# Minibinder design against an ArsC family protein

The target was an ArsC family protein from Pseudomonadota.

Target sequence: MTTLYGIKNCDTVKKARSWLEQHKVDYRFHDFRADGLTSAQVETWIAEIGLDALVNKRSTTWKELDDAIKNNFSEATAAKVISANPTLIKRPLLDTGKQKHVGFKDTEYGAIFN

Starting binder: SLDEILAAIYLKEVDIMAKLSKKQKKEQIKITKIIIKIYEFKHKNATGKDDKKLYKKLVKLNKNILMMKRNLYLQ

Structure prediction before any mutation:
């Protein structure tokens, strides 16, 4: 089962959803805000994708975090911070059941689903 | 260090919040708003450089805690 994670109103998420629908890919959409996110799930993503690949440090959410939190942001602490602030996650996150992919480019989705 | 202590406080608040009922979460949001006002007052009225810096950091930390509490309340 393919699941696309993100924020409903994000432009890149909308582009990914349009691509999936145009290409007849059966998928579920999971909105980080409306549907929630557990720290256990984020721990799984950190283990599989890596913390640097998962987190958008250019986001307003990151910039507004206290320096104390940023300076102590590690694999041991990150899952709790991210689950409490899901807009830190680069979006969309695509989970095909076989692989996880961050971001959207039509060429990359073409390769994943070809 | 001070940053390590502040980060630990934030993470403890996340753990506490995760175990609370919806009603308790709403009360925690109210309490955090009051704490922010108290530290904003202390920051404004602090006479020493170290105290002013400390209260500014506590205001920012508690604003981050407030946003975290709101996020978890809505889930």
């Amino acid at each position: 089962m393919t699941t696309l994670y993100g924020i409903k109103n994000c432009d890149t998420v909308k582009k990914a959803r349009s691509w999936l629908e145009q290409h007849k890919v059966d998928y579920r959409f999971h909105d980080f805000r409306a549907d929630g996110l557990t720290s256990a799930q984020v721990e799984t993503w950190i283990a599989e994708i890596g913390l640097d690949a998962l987190v958008n440090k250019r986001s307003t959410t990151w910039k507004e975090l206290d320096d104390a939190i940023k300076n102590n942001f590690s694999e041991a602490t990150a899952a709790k911070v991210i689950s409490a602030n899901p807009t830190l996650i680069k979006r969309p996150l695509l989970d095909t059941g076989k692989q996880k992919h961050v971001g959207f480019k039509d060429t990359e989705y073409g390769a994943i689903f070809n | 260090s001070l940053d390590e202590i502040l980060a630990a406080i934030y993470l403890k608040e996340v753990d506490i919040m995760a175990k609370l009922s919806k009603k308790q979460k709403k009360e925690q949001i109210k309490i955090t708003k009051i704490i922010i006002k108290i530290y904003e007052f202390k920051h404004k009225n602090a006479t020493g450089k170290d105290d002013k810096k400390l209260y500014k950091k506590l205001v920012k930390l508690n604003k981050n805690i407030l946003m975290m509490k709101r996020n978890l309340y809505l889930q």

All structures and effects on binding were computed predictions, not measurements.

## The binder's C-terminal end and the patch around target S83

The first mutant, Q75Y, was predicted to bind about as strongly as the starting design. Binder Q75, the last residue of the chain, rested against target G36. Tyrosine kept that contact, reached target P86 and hydrogen-bonded to the backbone of target S83. The added contacts brought no clear benefit, and the swap was not kept.

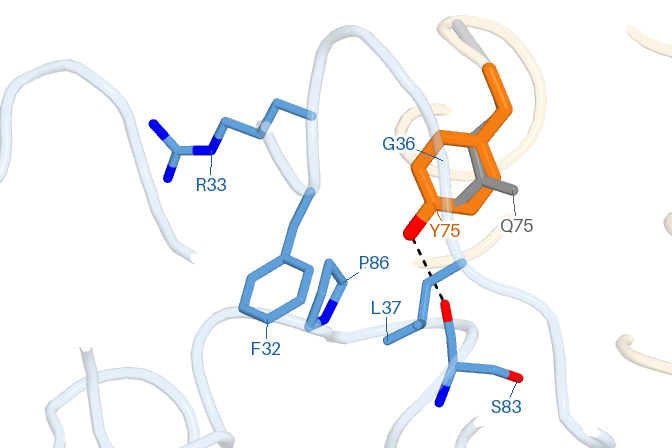
Q75Y near target G36, S83 and P86, with the old side chain in gray, the new one in orange and target residues in blue. Each close-up shows one of several predicted models, with close polar atoms joined by dashes; the text follows the consensus of the predictions, so the two can differ.

The predicted effect of A18R was to improve binding. Alanine, on binder helix 1, had no lasting contact with the target, whereas arginine hydrogen-bonded to the backbone of target L37 and to both the backbone and side chain of S83. Its length and hydrogen-bond donors probably let it reach oxygens that alanine could not.

Elsewhere, binder Y10 met target V81, binder K57 formed a salt bridge with target D66, and target A84 gained binder V14 as a partner while losing binder M68. This mutant became the running best.

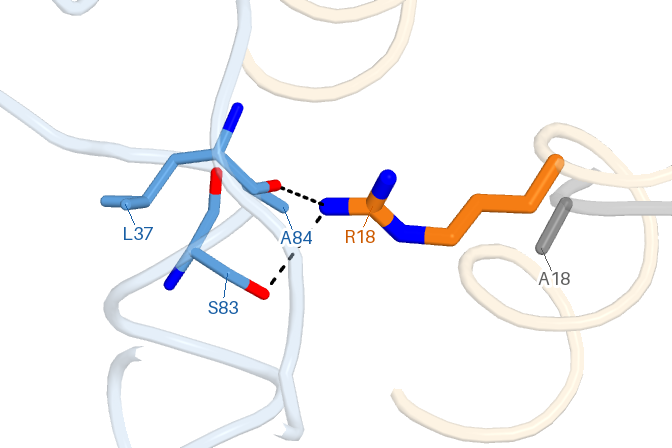
A18R beside target L37, S83 and A84.

With L74Q in place, modelled binding stayed about level. Leucine and glutamine alike only grazed target R33 from the end of binder helix 3, suggesting that polarity mattered little there. The running best kept L74.

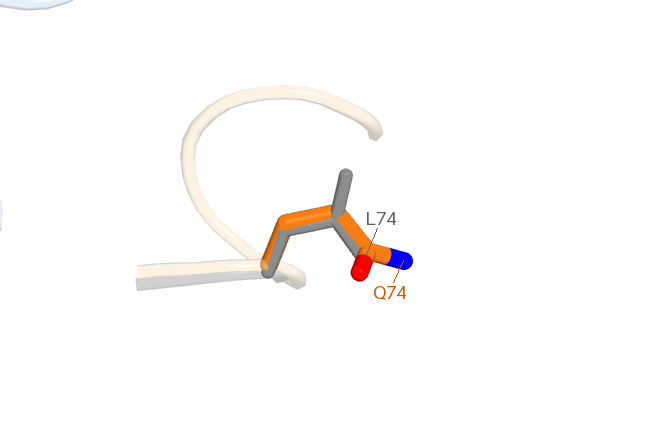
L74Q, with no target residue near enough to draw.

## Binder helices 3 and 1 at target D66 and K80

L61F/N64S, both on helix 3, came out as a probable gain in predicted affinity. Binder L61 had only brushed target D66 and I69, while phenylalanine settled against D66. Serine retained asparagine's hydrogen bond to the target D66 backbone, but gave up the one to the E64 backbone and the packing with L65 and I69.

Binder K57 also pressed against target D66, and like charges drew close: binder D3 to target D66, and binder K60 to target K70. A broad ring beside a smaller neighbor may have fitted this target loop better, though neither swap was tested alone. Both were carried forward.

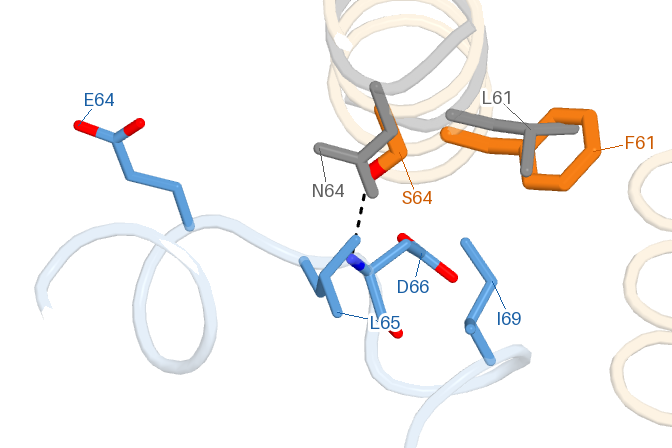
L61F/N64S with target E64, L65, D66 and I69.

The D15Q/R18D mutant was predicted to bind far less strongly than the running best. On helix 1, glutamine still lay against target K80 but lacked the salt bridge of binder D15. Aspartate at binder position 18, short and unable to donate hydrogen bonds from its charged side chain, lost arginine's links to target L37 and S83. Either loss could have contributed, and both swaps were dropped.

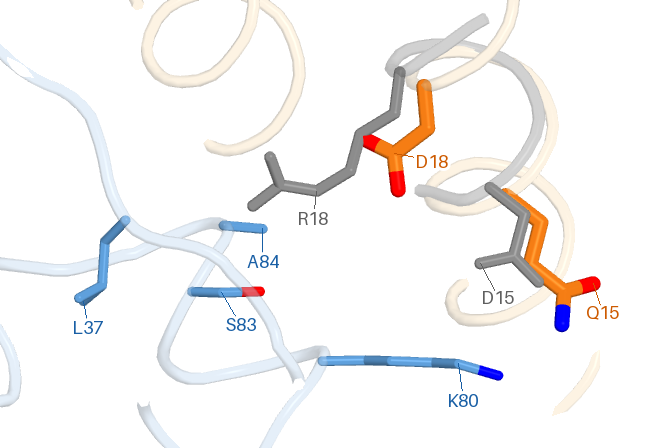
D15Q/R18D with target L37, K80, S83 and A84.

## Binder helix 2 and the target-facing sides of helices 1 and 3

What F41D did to computed binding was reduce it sharply. Neither residue at this helix 2 position held a contact with the target, so direct contacts did not explain the result. A charge in place of an aromatic ring may have disturbed the binder's own fold. In keeping with that, binder K57 and K60 stopped packing against target D66. Binder F41 stayed.

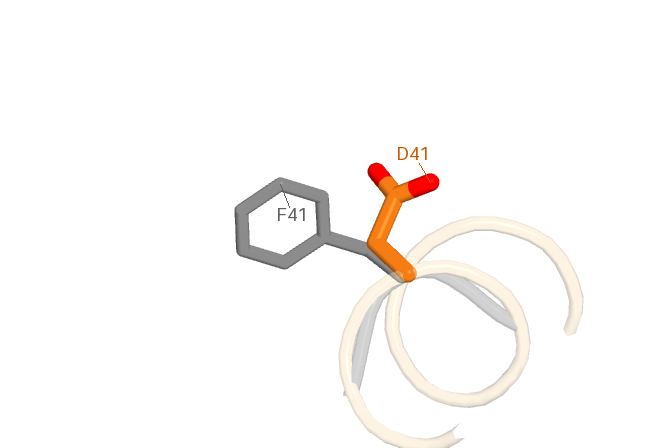
F41D, with the old binder laid onto the new pose and no target residue within drawing range.

With D3E/M67E in place, predicted binding fell steeply. Binder D3, on helix 1, had touched target A68 and sat near D66, while binder M67, on helix 3, had leaned on target T61 and L65. The mutant could not be placed reliably on the target, so its contacts were unknown. A charge facing target L65 may have been costly, but the swaps were not separated, and neither was kept.

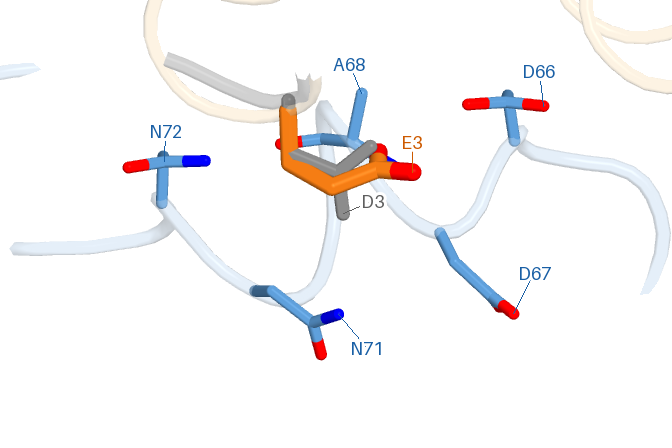
D3E, with the mutant laid onto the earlier design's pose, near target D66, A68 and N71.

L11I probably made no real difference to predicted affinity. Isoleucine met target T77 and K80 from helix 1 just as leucine had, so either hydrophobic shape seemed to serve. The running best was unchanged.

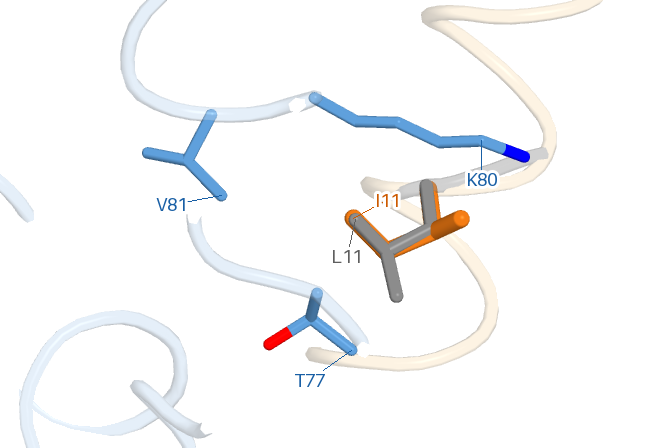
L11I with target T77, K80 and V81.

## The target loop at L65 and D66

The S64K/L72M mutant was expected to bind far more weakly than the running best. On helix 3, binder S64 had hydrogen-bonded to the target D66 backbone, and binder L72 had rested on target A84. No trustworthy bound arrangement emerged for the mutant. Lysine may have been too long for a site so near the target backbone, although the methionine could also have been responsible. The pair was discarded.

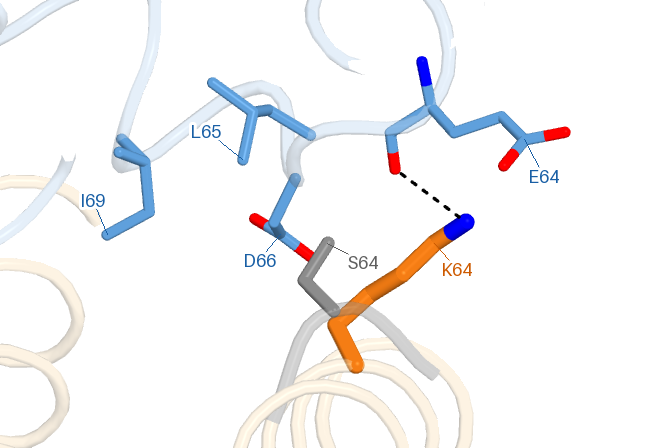
S64K with target E64, L65, D66 and I69.

Relative to the running best, F61N reduced modelled binding. Asparagine stayed against target D66 and even added a hydrogen bond to it, but packing was lost between binder Y10 and target V81, and between binder K57 and target D66. The ring's bulk was perhaps worth more than a hydrogen bond that had to compete with water. Binder F61 was retained.

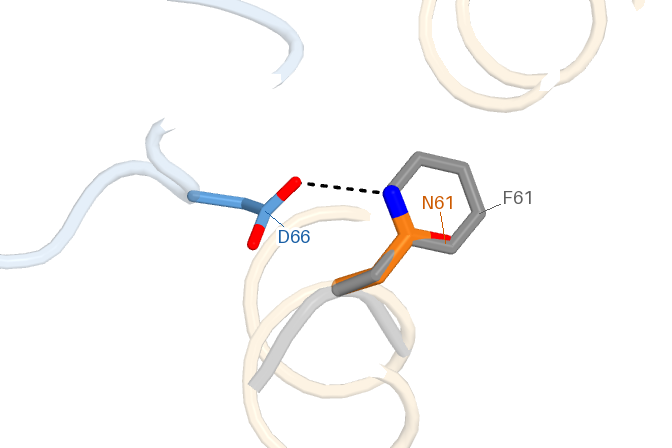
F61N beside target D66.

With T32M/S64T in place, predicted binding held roughly steady. Binder position 32, on helix 2, had no stable target contact before or after. Threonine at binder position 64 kept the hydrogen bond to the target D66 backbone, added one to the E64 backbone and touched L65. Binder M67 reached target E64, while binder K57 lost its packing with target D66. A second small hydroxyl residue thus seemed acceptable at position 64, but neither swap was adopted.

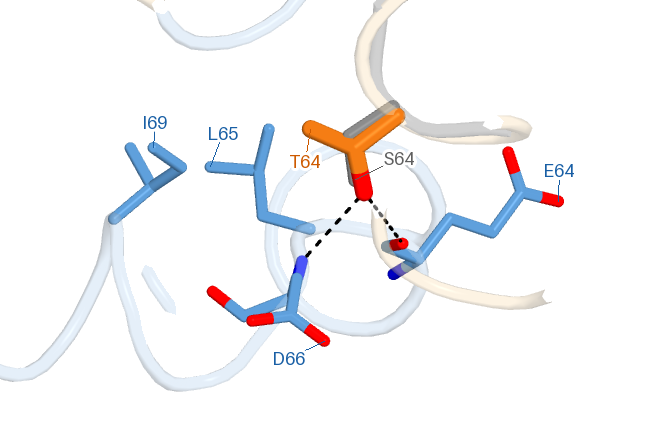
S64T with target E64, L65, D66 and I69.

## The interface at target A68, S83 and R33

D3P/R18W, both on helix 1, read as a probable loss in predicted affinity. Proline kept the contact with target A68 and removed a negative charge near D66. Tryptophan only skimmed target L37 and S83, without arginine's hydrogen bonds. The backbone of binder F61 gained a hydrogen bond to target D66, but binder K57 and K60 no longer packed there. Losing arginine was a plausible cause, as in D15Q/R18D, though neither mutant isolated it. The running best stood.

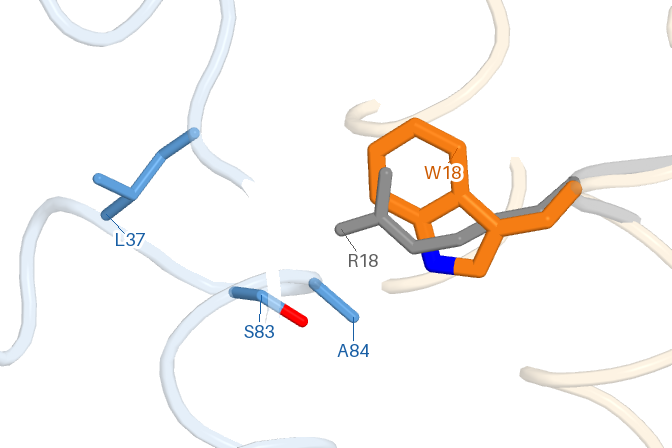
R18W with target L37, S83 and A84.

The L74T mutant was computed to bind about as strongly as the running best. Threonine, like leucine and glutamine before it, made only glancing contact with target R33, again suggesting a tolerant position. It was not carried forward.

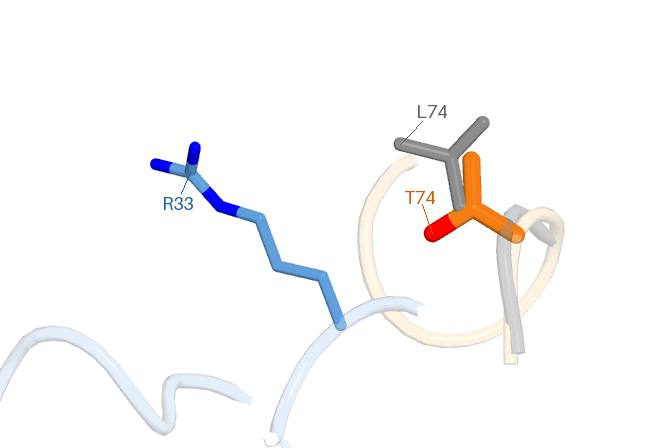
L74T near target R33.

## The start of binder helix 1 and target N72

E4T did essentially nothing to predicted binding. Both side chains scarcely reached target N72, so the charge appeared to contribute little. Binder E4 stayed.

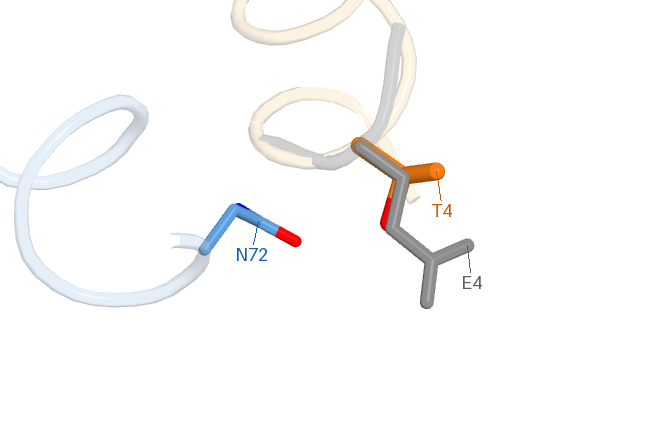
E4T near target N72.

With A7M in place, modelled binding rose. Alanine had contacted only target N72, whereas methionine also extended to I69 and T77. Its flexible, nonpolar side chain probably filled space that alanine left open. Binder Y10 lost its contact with target V81, yet this mutant became the running best.

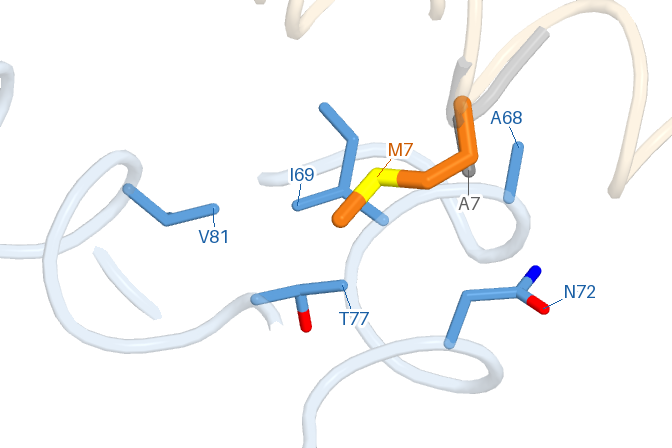
A7M with target I69, N72, T77 and V81.

For A8S, the prediction was probably no real change in affinity. Although next to binder M7, neither alanine nor serine engaged the target consistently, and the swap was left out.

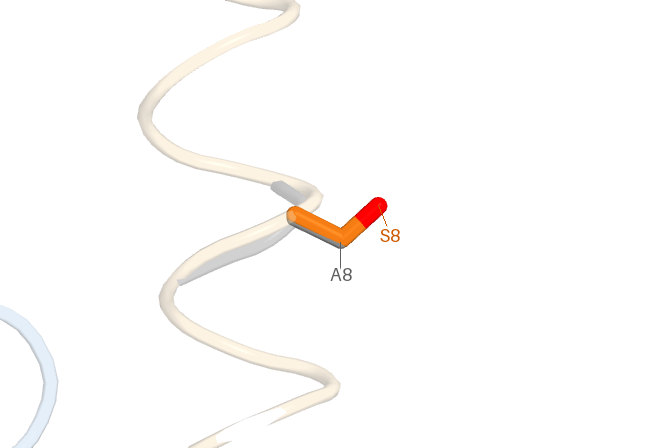
A8S, with no target residue close enough to show.

## The whole interface

The best design overall carried A7M/A18R/L61F/N64S. It was predicted to bind far better than the start, with a confidently modelled interface.

Final binder: SLDEILMAIYLKEVDIMRKLSKKQKKEQIKITKIIIKIYEFKHKNATGKDDKKLYKKLVKFNKSILMMKRNLYLQ

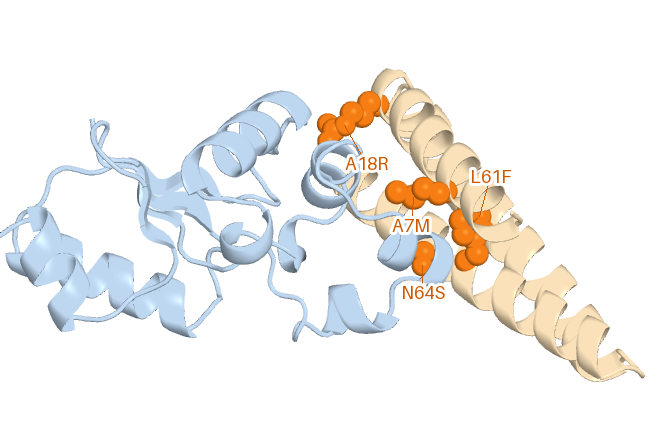
The final complex, with the target in pale blue, the binder in pale orange and side chains that differ from the start as orange spheres.

On binder helix 1, the predictions favored a long nonpolar side chain at position 7 against target I69, N72 and T77, and arginine at position 18 to hydrogen-bond with target L37 and S83. Leucine or isoleucine served at position 11. The best design also retained binder Y10 at target I69 and N85, and the salt bridge from binder D15 to target K80, though neither was tested alone.

On binder helix 3, they favored phenylalanine at position 61 against target D66, together with a small hydroxyl residue at position 64 to bond with that loop's backbone. Nonpolar residues at binder positions 67 and 72 were retained, but were varied only in double mutants. Binder positions 4, 8, 74 and 75 were indifferent to the swaps tried.

The predictions disfavored aspartate at binder position 41 and asparagine at 61. On the evidence of paired swaps only, they also argued against replacing binder R18 or putting charged side chains at binder positions 64 and 67.